# Tuning a nanobody against the UPF0225 protein GA0070604_3322

The surface this nanobody covers is a hydrophobic hollow, built from a helix and several strands and bordered by loops and charged side chains. It belongs to GA0070604_3322, a UPF0225 protein from Actinomycetes. All structures and binding changes described here are computed, and none has been checked by measurement.

Target sequence: MARRGAGRGAAEGASGACPCGTGRPYPDCCGPIHRGVSTAATAEALMRSRFSAFAVGDVDHLLRSWHSSTRPATLRLDPGLRWLRLEVLGSDRGGLFDTAGTVRFRAHYREAGRPGTLEEHSRFVREDGHWTYLDAVPDRP

Starting nanobody: QVQLQESGGGLVQAGGSLRLSCAASGNNSSYNDMGWYRQAPGKEREFVAAIYPLRALTYADSVKGRFTISRDNAKNTVYLQMNSLKPEDTAVYYCASRSGRYWGQGTQVTVSS

Residues are numbered sequentially along each chain, without an antibody numbering scheme.

At the start, the binder's CDR2 loop makes most of the contacts. Its Leu54 sits in the hollow, Tyr52 lies against the target's Trp66, Pro72 and Leu75, and Arg55 pairs with the target's Asp78 and Glu111. Each mutant is built on the working design, the best one so far, and compared with it.

## 1. N27A/L54K

If the binder takes on N27A/L54K, its engagement with the target will likely be severely impaired. Asn27 in CDR1 only grazes the target's Asp139, whereas Leu54 nestles among the target's Phe51, Phe54, Trp83 and Phe105 and hydrogen-bonds through its backbone to Glu120.

The mutant has no reliable modelled pose, so its contacts are unknown. Burying a charged lysine among aromatic rings is the likelier problem, although the two replacements are not tested separately.

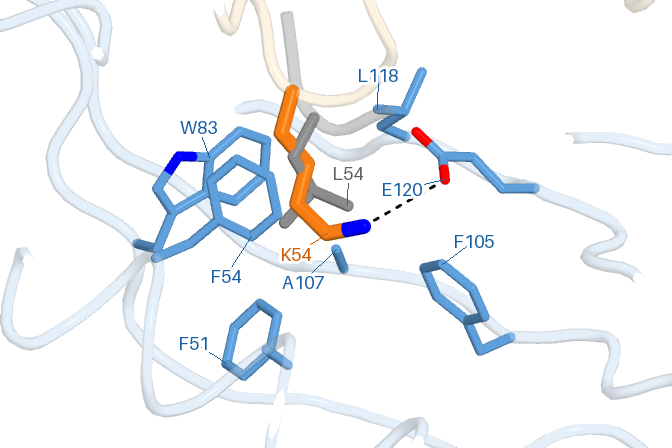
L54K beside the target's Phe51, Phe54, Trp83 and Phe105, with the old side chain in gray, the new one in orange and target residues in blue. The close-ups each come from a single predicted structure, whose polar contacts are dashed; a bond that most other predictions lack is treated as absent in the text.

## 2. L57E

With L57E in place, the target is predicted to be engaged better than by the working design. Leu57 in CDR2 forms a backbone-to-backbone hydrogen bond with the target's Arg76. Glutamate keeps that bond and adds a salt bridge to the same arginine.

There are apparent costs: the new charge lies near the target's Asp78, and the binder's framework Arg71 loses its salt bridge to Glu120. Even so, a polar side chain seems to suit this charged rim better than leucine. L57E joins the working design.

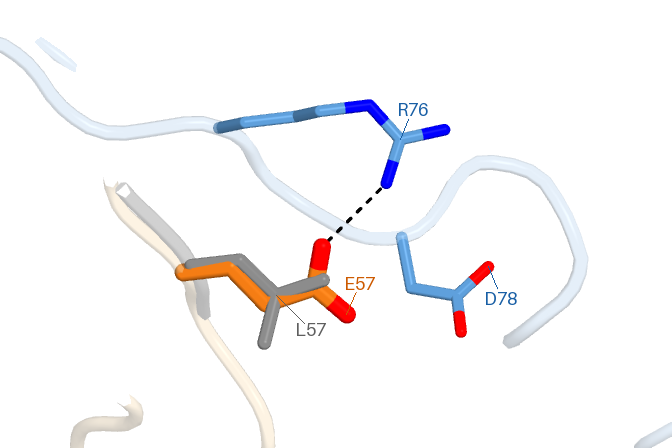
L57E with the target's Arg76 and Asp78.

## 3. D33T/Y52P

Predicted binding under D33T/Y52P is sharply impaired. In the working design, Asp33 in CDR1 hydrogen-bonds to the target's Tyr133 and the backbone of Ala136, while Tyr52 rests on Trp66, Pro72 and Leu75.

No dependable pose emerges for the mutant. Threonine removes a charge, and proline both removes a broad ring and constrains the CDR2 backbone. Either could be responsible, and both are dropped.

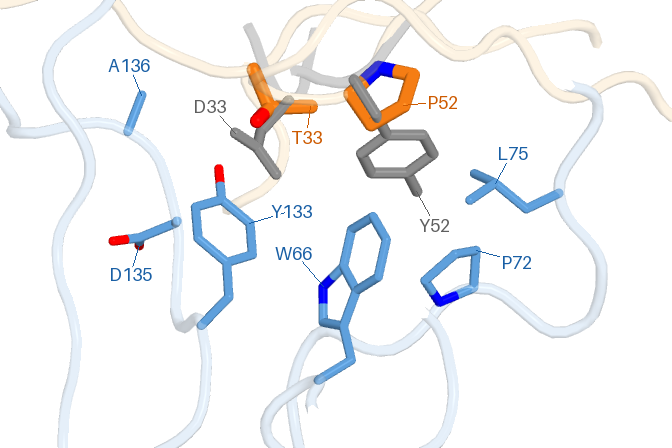
D33T/Y52P laid onto the earlier design's pose, with the target's Trp66, Pro72, Leu75, Tyr133, Asp135 and Ala136.

## 4. Y52F/P53S

Once the Y52F/P53S variant is considered, binding is expected to increase relative to the working design. Phe52 covers the same target residues as tyrosine did, so the hydroxyl looks dispensable. Next door, Pro53 leans on the target's Tyr133, and the serine replacing it hydrogen-bonds to Glu120.

CDR1 adjusts too: Tyr31 and Asn32 settle against the target's Pro138 and Ala136, while Asn32 and Asp33 give up hydrogen bonds. Serine's new bond is a plausible contributor, but the gain belongs to the pair, and both replacements are carried forward.

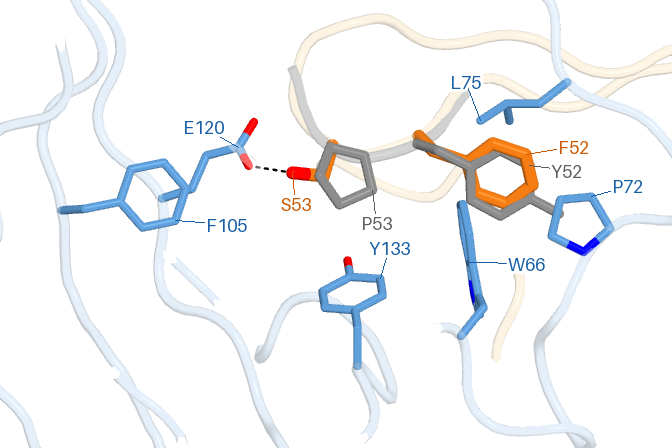
Y52F/P53S with the target's Trp66, Pro72, Leu75, Glu120 and Tyr133.

## 5. L54Y/Y59D

Should the binder take on L54Y/Y59D, its engagement will likely be much weaker. Leu54 fills the hollow at the target's Phe54, Trp83 and Phe105, while Tyr59 in CDR2 merely brushes Thr74 and Arg76.

The mutant cannot be placed on the target with confidence. Tyrosine may bring a hydroxyl into a space that offers it no good partner, though the new aspartate could also contribute. Neither is kept.

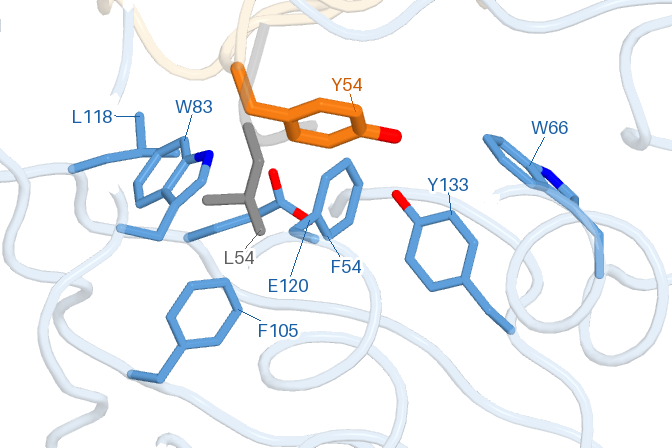
L54Y with the target's Phe54, Trp83, Phe105 and Glu120.

## 6. L54F

With L54F in place, the target is predicted to be engaged about as well as by the working design. Phenylalanine keeps leucine's aromatic neighbours and also reaches the target's Met47, Phe51, Ala107 and Leu118. However, the backbone hydrogen bond to Glu120 disappears, as do contacts made by the binder's Tyr31 and Asn32.

The hollow appears to have room for a nonpolar ring, with gains and losses roughly cancelling. Leu54 stays.

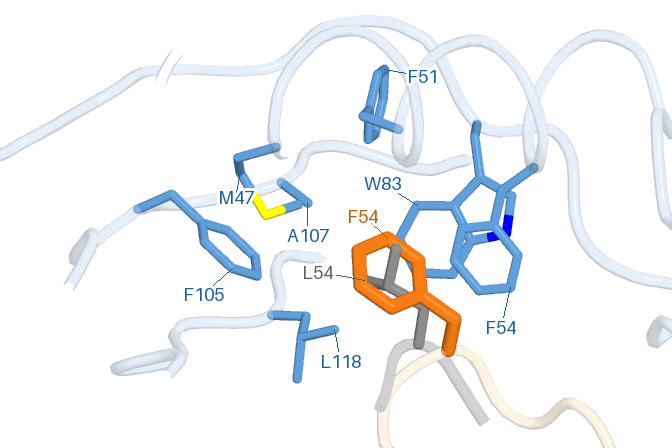
L54F among the target's Met47, Phe51, Phe54, Trp83, Phe105, Ala107 and Leu118.

## 7. R55A

Modelled binding under R55A is impaired. Arg55 lies against the target's Leu81 and forms a salt bridge with Glu111. Alanine still touches Leu81 but has no charge to offer, and CDR1 loses contact with Pro138 and Ala136. The missing salt bridge is the simplest explanation, and arginine is retained.

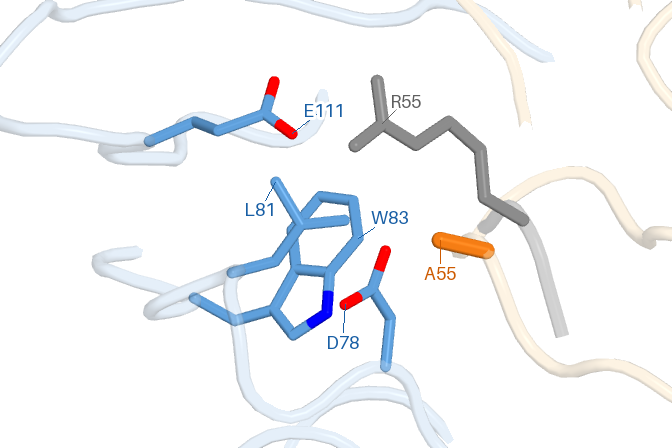
R55A with the target's Asp78, Leu81, Trp83 and Glu111.

## 8. A56V

For the A56V variant, binding is expected to fall far below that of the working design. Ala56 in CDR2 tucks against the target's Phe54 and Leu75, and valine touches the same residues. Nearby, the binder's Phe52 loses Leu75 and Tyr31 loses Pro138, while Ser53 gains contact with Tyr133.

These modest changes do not readily explain so large a drop. A branched side chain may crowd a spot that only fits something small. Ala56 remains.

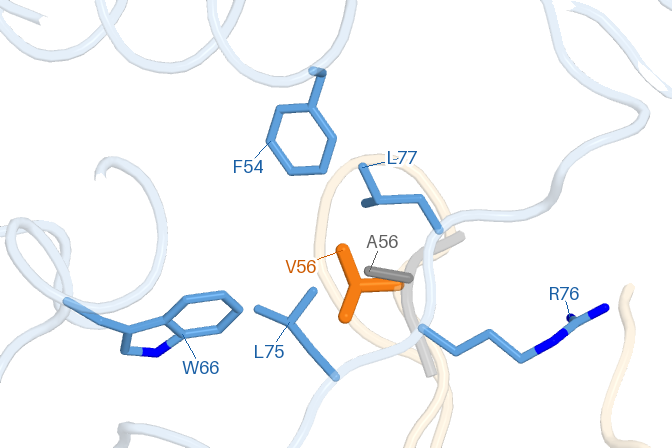
A56V with the target's Phe54, Trp66, Leu75 and Leu77.

## 9. E57I

If the binder takes on E57I, its engagement will likely be impaired. Isoleucine keeps the backbone bond to the target's Arg76 but gives up the salt bridge, and it sets a hydrocarbon group against Asp78. Elsewhere, hydrogen bonds rearrange, CDR1 loses some packing, and the binder's Asp33 comes close to the like-charged Glu120.

As with the original leucine, a hydrophobic side chain seems a poor match for this rim. Glu57 stays.

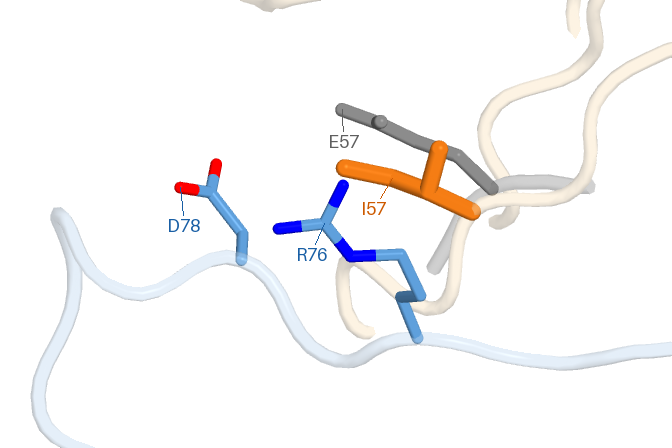
E57I with the target's Arg76 and Asp78.

## 10. R55T

With R55T in place, predicted engagement is far worse than for the working design. Like alanine, threonine keeps contact with the target's Leu81 and loses the salt bridge to Glu111. This time the whole pose shifts: the binder's Leu54 loses its backbone bond to Glu120, and Asp33 approaches that same acidic residue.

Branching close to the backbone may disturb the loop, adding to the cost of the lost charge. The replacement is dropped.

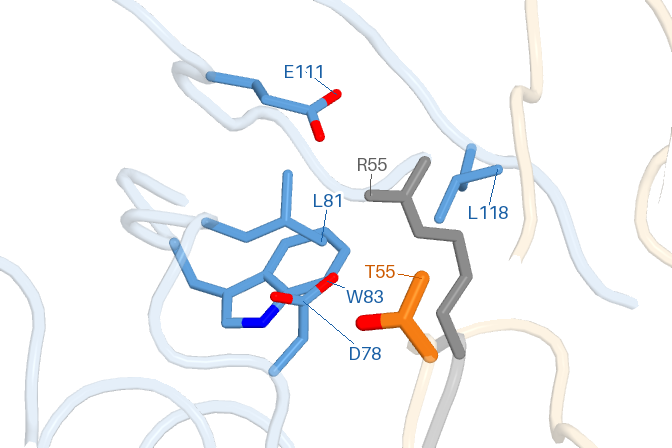
R55T with the target's Asp78, Leu81, Glu111 and Leu118.

## 11. R98W

Binding under R98W is predicted to improve. Arg98 in CDR3 only skims the target's Thr70. Tryptophan lies against both Thr70 and Pro72 and hydrogen-bonds to the Thr70 backbone. The binder also regains the Asp33 hydrogen bond to Tyr133 and the Arg71 salt bridge to Glu120.

A broad, rigid ring with a hydrogen-bond donor plausibly suits this loop better than a flexible charged chain. R98W enters the working design.

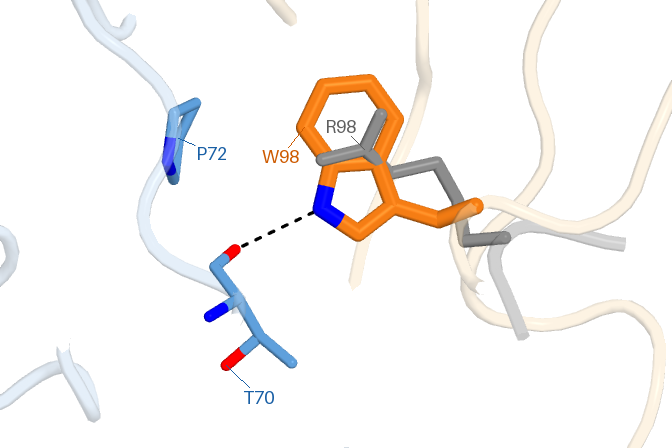
R98W with the target's Thr70 and Pro72.

## 12. R55D

Once R55D is introduced, binding is expected to decrease. In the current working design, Arg55 forms salt bridges with the target's Asp78 and Glu111 and lies along Leu81 and Leu118. Aspartate hardly reaches Asp78 and Leu81, and the binder's Ser30, Leu54 and Arg71 also lose contacts.

Alanine, threonine and aspartate all lack arginine's reach and positive charge, which suggests that this acidic patch favors that combination. Arg55 is kept.

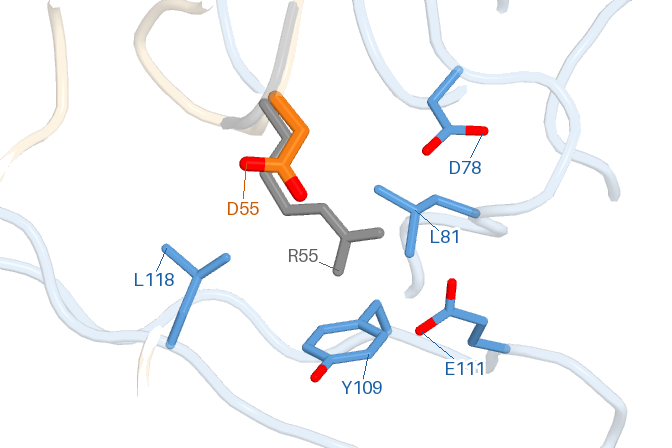
R55D with the target's Asp78, Leu81, Glu111 and Leu118.

## 13. E57T

If the binder takes on E57T, its engagement will likely be preserved. Threonine keeps the backbone bond to the target's Arg76, shedding both the salt bridge and the like-charge encounter with Asp78. The binder's Ser30 loses its hydrogen bond to Asp139, and Leu54 loses contact with Phe105.

The salt bridge therefore looks optional, perhaps because the neighbouring repulsion offsets it. Polarity is what glutamate and threonine share, and what leucine and isoleucine lack. With no clear gain, Glu57 stays.

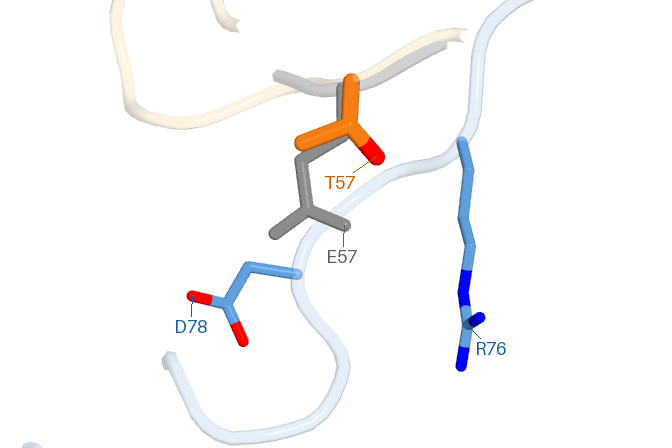
E57T with the target's Arg76 and Asp78.

## 14. S30H/L54N

With S30H/L54N in place, the target is predicted to be engaged much less well. Ser30 in CDR1 hydrogen-bonds to the target's Asp139, whereas histidine finds no stable contact. Asn54 still touches Phe54 and Trp83 but loses Phe105 and the backbone bond to Glu120. The pose moves, and the binder's Asp33 and Ala56 lose contacts as well.

A polar amide in the aromatic hollow is a likely liability, though its effect cannot be separated from that of histidine. Both are discarded.

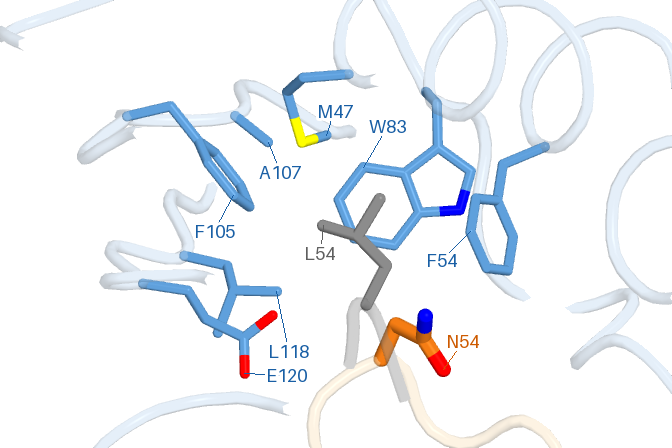
L54N with the target's Phe54, Trp83, Phe105 and Glu120.

## 15. F52I

Computed binding under F52I is impaired. Isoleucine touches the same target residues as phenylalanine: Trp66, Pro72 and Leu75. Elsewhere, the binder's Ala56 loses contact with Phe54, Arg71 loses its salt bridge, and Ser30 trades its hydrogen bond for contact with Pro138.

The contacts at position 52 do not explain the decline by themselves. A flat ring may fit against tryptophan and proline more snugly than a branched chain does. Phe52 remains.

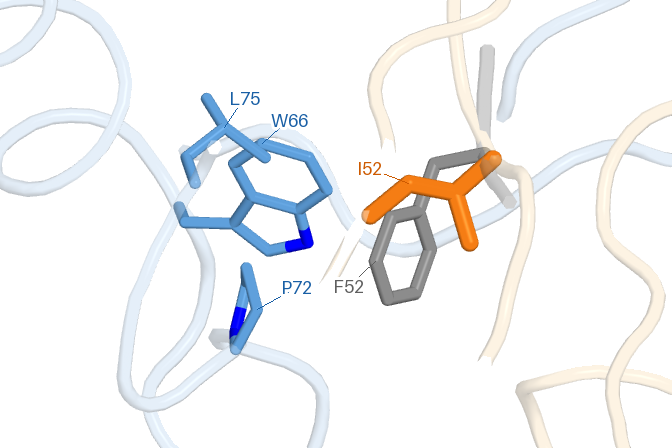
F52I with the target's Trp66, Pro72 and Leu75.

## What this target wants from a binder

The best design overall is mutant 11, which carries Y52F/P53S/L57E/R98W. It has a confidently modelled interface and is predicted to bind far better than the starting nanobody.

Final nanobody: QVQLQESGGGLVQAGGSLRLSCAASGNNSSYNDMGWYRQAPGKEREFVAAIFSLRAETYADSVKGRFTISRDNAKNTVYLQMNSLKPEDTAVYYCASWSGRYWGQGTQVTVSS

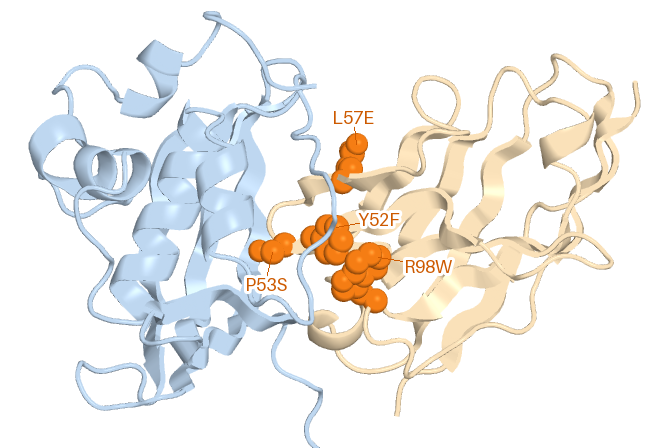
The whole final complex, with the target in pale blue, the binder in pale orange and the side chains that differ from the start as orange spheres.

The predictions favor an interface carried by CDR2. Binder position 54 suits a nonpolar side chain, leucine or phenylalanine, in the hollow formed by the target's Phe54, Trp83 and Phe105. Position 52 prefers an aromatic ring against Trp66, Pro72 and Leu75, and position 56 a small alanine. Serine at 53 offers a hydrogen bond to Glu120, although its benefit is only seen together with Y52F.

Around that core, the predictions favor arginine at binder position 55, reaching the target's Asp78 and Glu111, and a polar glutamate or threonine at 57, whose backbone pairs with Arg76. Tryptophan at 98 extends the interface onto Thr70 and Pro72.

They argue against shortening Arg55, enlarging Ala56 to valine, swapping the ring at 52 for isoleucine, or placing a hydrophobic chain at 57. Charged or polar groups at 54 also look best avoided, with the caveat that each was tried alongside another replacement.